The target is thymidine kinase from Bacteroidia.

Target sequence: MVHIITGDIHSGKSTRFLNLYSQGNREVGLYAKKLYAPDQTIAGYNLVLLPIMDEIPFICLKESVENHGDYYMQGRFAFWKEAFKKGEDYILGSPSEKGVWIDEVGGLELKGLGFDFLLRTLIDSHRDVTFTVRTSLLKSVLDRYNITEYILL

Starting minibinder: NSSISEAAFQLIVKILIYLMMGKVDRGKLKELFKKLAAQDLPEFQRLYEELLKATNDEEFDRVLAELDKALRAGAEKYKAEKAAAEAQQ

Modelled complex:
């Protein structure tokens, strides 16, 4: 079964994700934890592996990377390719009966990058999945992954 | 050096998730942490008492930083103990 959390920037979508995740049996998940600069702007993200709470570098400012081949570039951010693989391996290595929680599905996945393979694998195998997505991208995500039945949380 | 039970690990995770939400209410944190302090783990019992004694923001922030560190150490201990137990099966 697919569950979807939508919202725009500053809507509290990631906080709602964590709150809902913590209320259930806390299956497995991938959470993009914001990292703040001293001026309180977002300087990057760490990928948190739920529920084991491991953190790995995930997203940084594109100006701070030297080897561009290791990253997907989108907007002002560089996305570490290895972090996606580590997150994918963690989820796919978990027991298949556990539900999966993913923050966030967006533009990279719509380009066939990031967590695209993970999402296709989970949906095609009918595994229970909950993910966040910007409201403006919801229709595109539903179309890409052929999601015809879902619950908005 | 007490072992970390699964129940204690679940409470550790719950508190870590709450801290990640970014807006910590002192009353809610005390409520959550009280359950962990009841798990016969002296480090968390000590930190819970320090949390109750904090009278200003600086003392509270110091206890929060120490708590976050202790929670992460407890989670690592649980994972290490679980891995060791599975290796013996």
């Amino acid at each position: 079964m697919v569950h979807i959390i939508t919202g725009d920037i500053h809507s509290g979508k990631s906080t709602r994700f964590l709150n809902l995740y913590s209320q259930g049996n806390r299956e497995v998940g991938l959470y993009a934890k914001k990292l703040y600069a001293p001026d309180q702007t977002i300087a990057g993200y760490n990928l948190v592996l739920l529920p084991i709470m491991d953190e790995i570098p995930f997203i940084c400012l594109k100006e701070s990377v030297e080897n561009h081949g290791d990253y997907y570039m989108q907007g002002r951010f560089a996305f570490w390719k290895e972090a996606f693989k580590k997150g994918e391996d963690y989820i796919l290595g978990s027991p298949s009966e556990k539900g999966v929680w993913i923050d966030e599905v967006g533009g990279l996945e719509l380009k066939g990058l990031g967590f695209d393979f993970l999402l296709r694998t989970l949906i095609d195998s009918h595994r229970d999945v909950t993910f966040t997505v910007r409201t403006s991208l919801l229709k595109s995500v539903l179309d890409r992954y052929n999601i015809t039945e879902y619950i908005l949380l | 050096n007490s072992s970390i039970s699964e129940a204690a690990f679940q409470l550790i995770v719950k508190i870590l998730i709450y801290l990640m939400m970014g807006k910590v209410d002192r009353g809610k944190l005390k409520e959550l942490f009280k359950k962990l302090a009841a798990q016969d783990l002296p480090e968390f019992q000590r930190l819970y008492e320090e949390l109750l004694k904090a009278t200003n923001d600086e003392e509270f922030d110091r206890v929060l930083a120490e708590l976050d560190k202790a929670l992460r150490a407890g989670a690592e201990k649980y994972k290490a103990e679980k891995a060791a137990a599975e290796a013996q099966q």

All structures and binding changes described here are computed predictions, not laboratory measurements.

As far as binding the target goes, L16R with I17V is predicted to be highly detrimental. In the starting design, our baseline, the binder's first helix sets Leu16 against target Met53 and Ile17 against target Leu18 and Tyr21. The variant cannot be placed reliably on the target. Adding a charge while shortening a neighbor may spoil this hydrophobic fit.

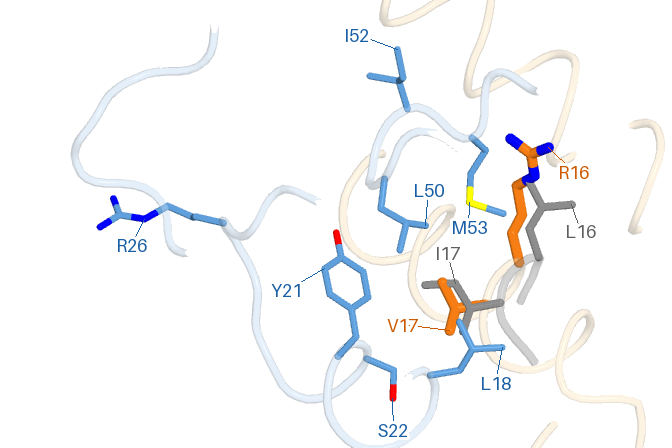
L16R and I17V near target Leu18, Tyr21 and Met53, with old side chains in gray, new ones in orange and target residues in blue. Throughout, dashed lines are the polar contacts of just the one model drawn; the text counts only contacts that most of the models share.

In the M20F/M21E variant, predicted recognition of the target is far poorer than in the baseline. Binder Met20 normally touches target Leu18, Tyr31 and Met53, while Met21, in the following loop, meets target Thr15, Leu18 and Asn19. No dependable complex emerges. A rigid ring and a carboxylate may be poor substitutes for two flexible, nonpolar chains.

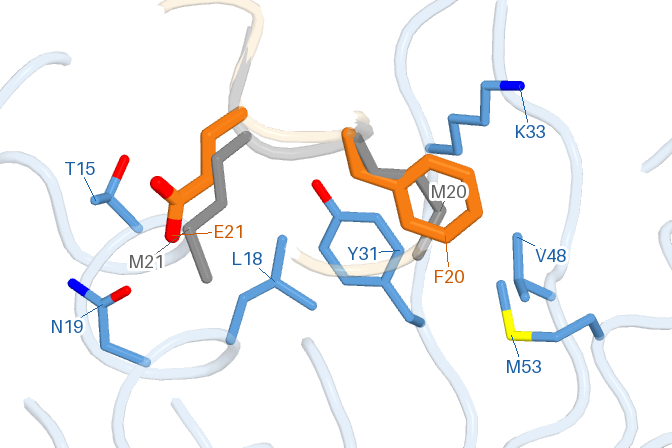
M20F and M21E near target Leu18, Asn19, Tyr31 and Met53.

With I17M and E76R applied, binding is expected to be greatly reduced. Glu76, on the binder's fourth helix, lies near target Asp54, so arginine could in principle relieve a repulsion. Yet the binding mode becomes uncertain, and any cost of reshaping residue 17 cannot be separated from the charge reversal.

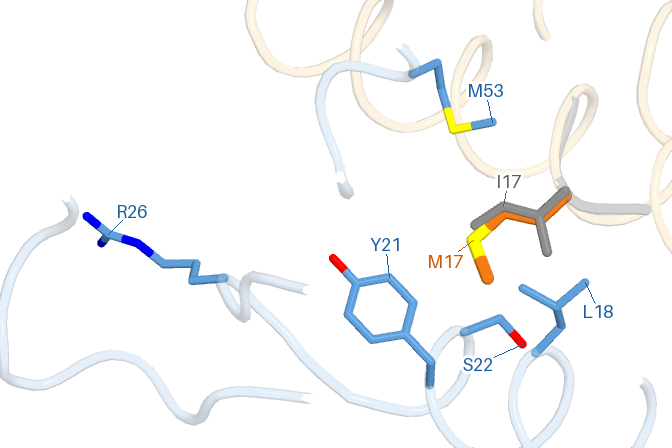
I17M near target Leu18, Tyr21 and Ser22.

For target binding, M21Y with K79I is predicted to be very harmful. Lys79, on the binder's fourth helix, forms a salt bridge with target Asp54 and a hydrogen bond to the backbone of target Ile52. An isoleucine side chain can do neither, and tyrosine adds bulk at binder position 21. No convincing arrangement is found.

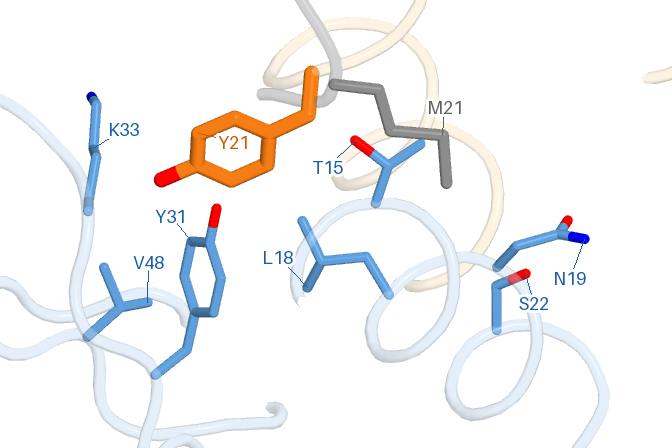
M21Y near target Thr15, Leu18 and Asn19.

In the Q10D/G22D variant, predicted recognition improves over the baseline. On the binder's first helix, Gln10 only grazes target Arg26, whereas Asp10 lies against it and forms a salt bridge. Binder Glu6 and Phe9 now engage that arginine too. The new loop residue Asp22 merely brushes target Thr15 and Tyr36, so charge pairing at Arg26 is the likelier explanation. Both mutations enter the baseline.

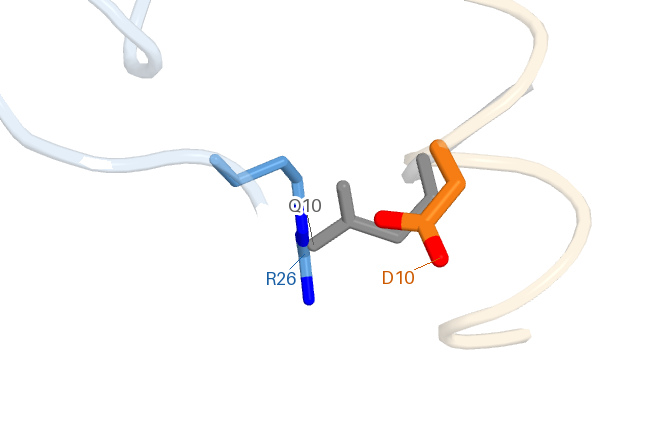
Q10D beside target Arg26.

With E6D and M21V applied, modelled binding drops sharply. The shorter binder Asp6 loses the salt bridge to target Arg26, and Val21 keeps target Thr15 and Leu18 but no longer reaches Asn19. Either loss of reach could contribute.

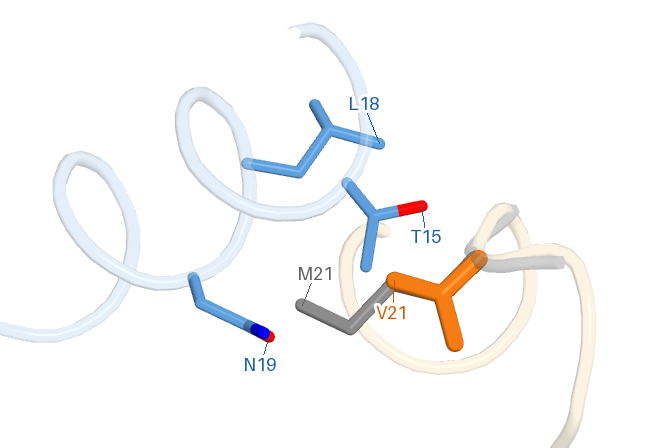
M21V near target Thr15, Leu18 and Asn19.

As far as predicted binding goes, E6D with K79R is detrimental. Binder Asp6 again fails to pair with target Arg26. Arg79 preserves the salt bridge to target Asp54 but loses the hydrogen bond to the backbone of Ile52, suggesting that charge alone does not reproduce lysine's fit.

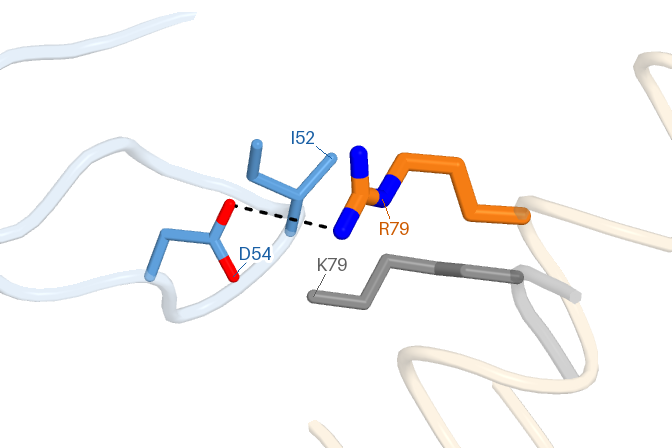
K79R beside target Ile52 and Asp54.

In the M20W/K79L variant, recognition is expected to be much poorer than in the baseline. Binder Met20 now sits among target Leu18, Tyr31, Lys33 and Met53, where tryptophan may be too large, and leucine cannot pair with target Asp54. The prediction settles on no reliable complex.

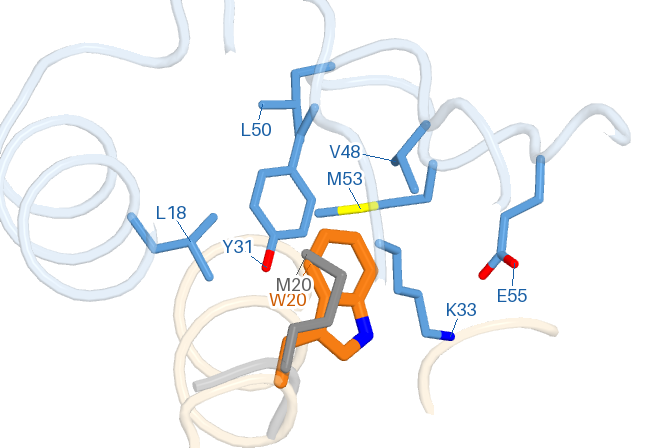
M20W among target Leu18, Tyr31, Lys33 and Met53.

With E6Y and I17S applied, binding is predicted to fall steeply. Tyrosine removes a charge facing target Arg26, while small, polar serine replaces an isoleucine that contacts target Leu18, Tyr21, Leu50 and Met53. Both losses are plausible causes, though the variant's placement is too uncertain to check.

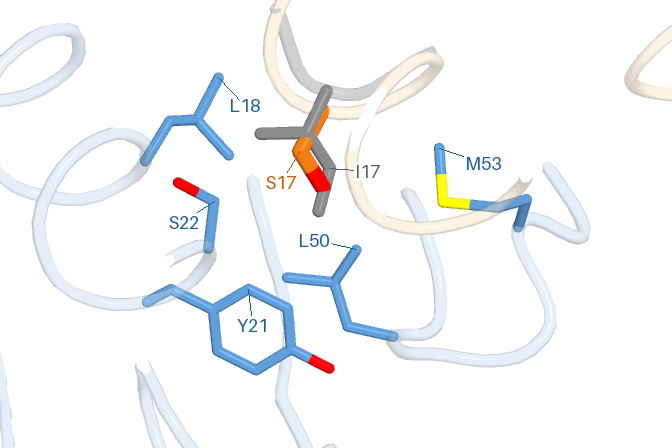
I17S near target Leu18, Tyr21, Leu50 and Met53.

For binding to the target, D10Q with I17V is modelled as unfavorable. Restoring the binder's glutamine gives up a salt bridge to target Arg26. Valine, one carbon smaller than isoleucine, retains target Leu18 and Tyr21 but loses Leu50 and Met53, so even a conservative mutation can thin the packing.

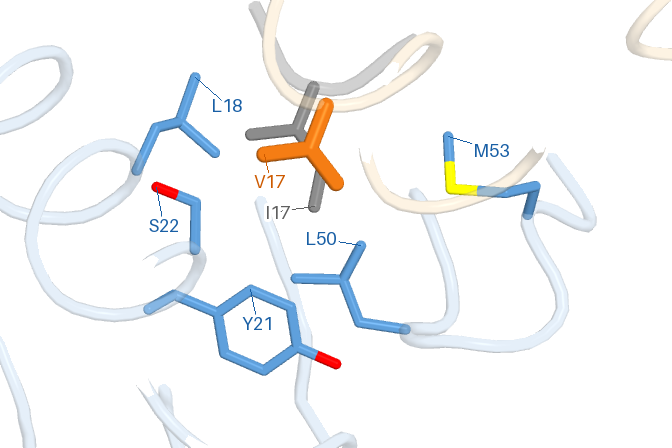
I17V near target Leu18, Tyr21, Leu50 and Met53.

In the M20S/E76N variant, predicted recognition is poorer than in the baseline. Binder Ser20 hydrogen-bonds to target Tyr31 and still touches Lys33, but gives up Leu18 and Met53. Binder Asn76 removes the like charge near target Asp54. These polar gains apparently do not repay the lost hydrophobic contact.

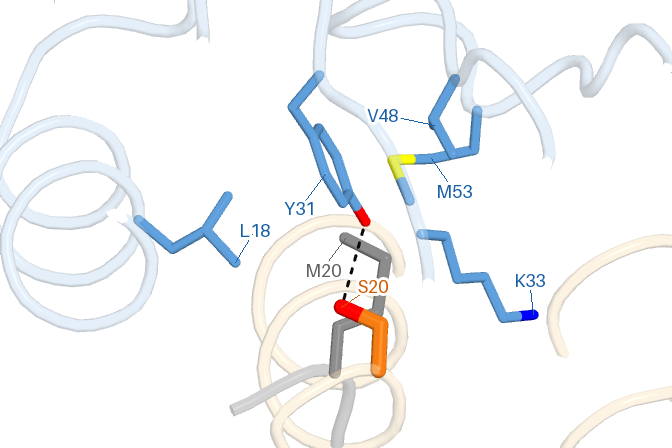
M20S near target Leu18, Tyr31, Lys33 and Met53.

With E6D and K53N applied, binding is expected to be roughly maintained. Position 53, on the binder's third helix, has no lasting target contact with either residue. Binder Asp6 again loses the bridge to target Arg26, which therefore seems dispensable. This points to M21V and K79R as the likelier causes of the earlier declines with E6D. The baseline is unchanged.

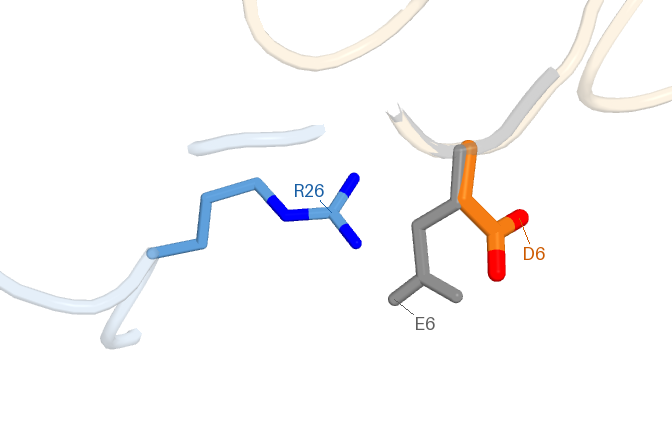
E6D near target Arg26.

As far as binding goes, M20E with L71V is predicted to be strongly detrimental. Binder Glu20 gains a salt bridge to target Lys33, but approaches the like-charged Glu55 and abandons Leu18, Tyr31 and Met53. One ion pair seems a poor trade for that packing. Binder position 71 has no persistent target contact, although an indirect effect is possible.

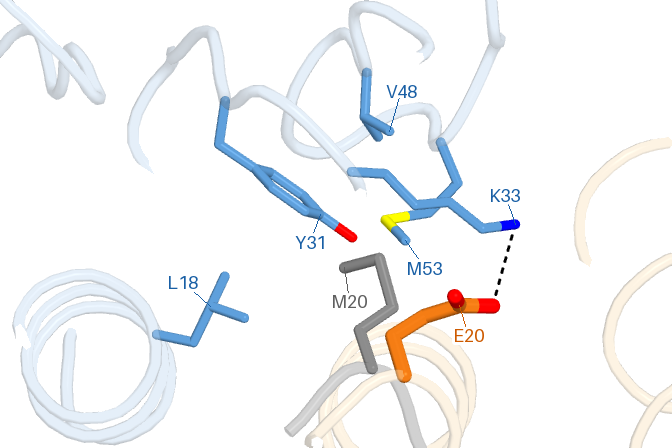
M20E among target Leu18, Tyr31, Lys33 and Met53.

In the N56T/A75I variant, modelled recognition improves over the baseline. On the binder's fourth helix, Ala75 makes no regular target contact, whereas the larger Ile75 rests on target Met53 as binder Val13 and Ile17 lose touch with it. Binder Phe9 also gains target Pro51. Loop position 56 stays off the interface, so the new hydrophobic contact probably matters more, though neither mutation is tested alone. Both are carried forward.

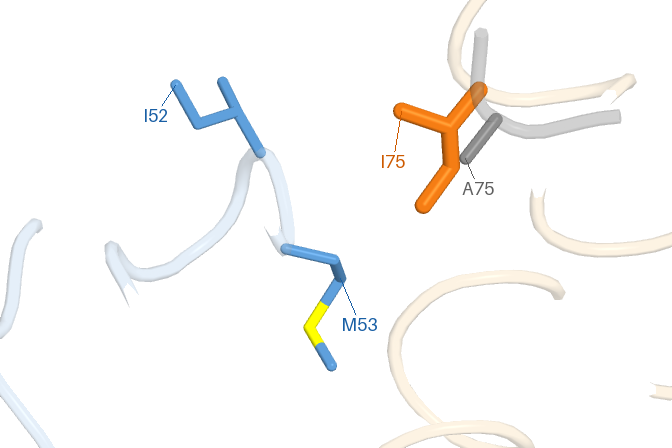
A75I beside target Ile52 and Met53.

With D10R and M21N applied, predicted binding is greatly reduced. Binder Arg10 turns the salt bridge with target Arg26 into a meeting of like charges, and binder Glu6 and Tyr78 lose their hydrogen bonds to that residue. Polar Asn21 only skims target Leu18 and Asn19, where methionine made firm contact.

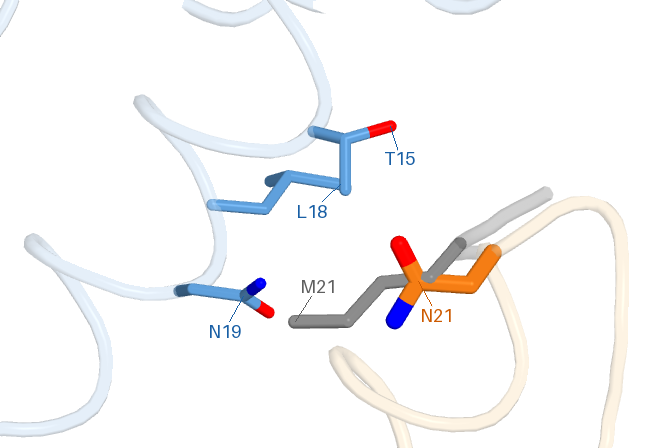
M21N near target Thr15, Leu18 and Asn19.

For target binding, L16V with K79I is expected to be very damaging. The binder's shorter valine may fall short of target Met53, and isoleucine cannot keep the salt bridge to target Asp54. The variant has no trustworthy placement, so these explanations remain tentative.

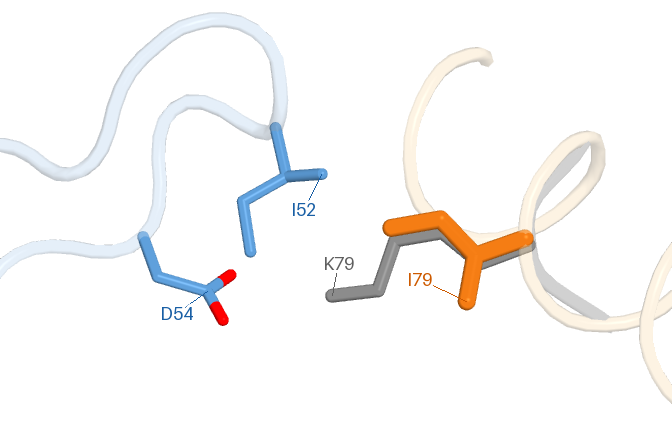
K79I near target Ile52 and Asp54, with the variant laid onto the earlier design's pose.

The best design overall carries Q10D, G22D, N56T and A75I. Its interface is confidently modelled, and it is predicted to bind better than the starting design.

Final sequence: NSSISEAAFDLIVKILIYLMMDKVDRGKLKELFKKLAAQDLPEFQRLYEELLKATTDEEFDRVLAELDKALRAGIEKYKAEKAAAEAQQ

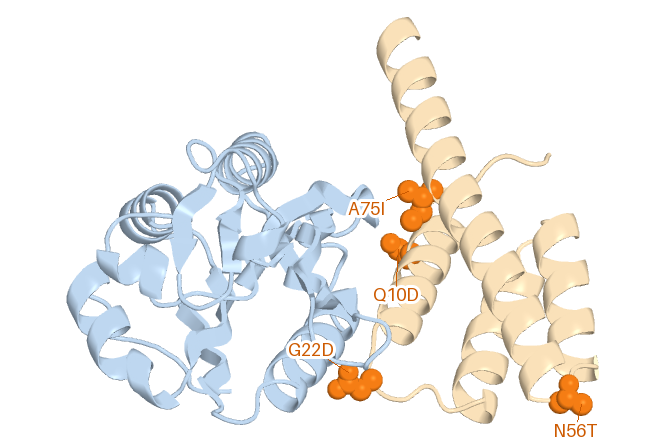
The final complex, with the target in pale blue, the binder in pale orange and side chains that differ from the start as orange spheres.

The predictions favor a hydrophobic center on the binder: Leu16 and Ile75 against target Met53, Ile17 against target Leu18, Tyr21 and Leu50, and Phe9 and Val13 against target Pro51. Flexible methionines suit binder positions 20 and 21, flanking target Leu18.

Around this center they favor complementary charges: binder Asp10 facing target Arg26, and binder Lys79 facing target Asp54. Binder Arg72, never mutated, pairs with target Glu55, while binder position 6 appears to tolerate a shorter acid.

Because mutations come in pairs, individual lessons are inferences. Still, the predictions argue against shortening the central side chains or making them polar, placing aromatic rings at binder positions 20 or 21, replacing binder Lys79, and pointing a positive charge at target Arg26.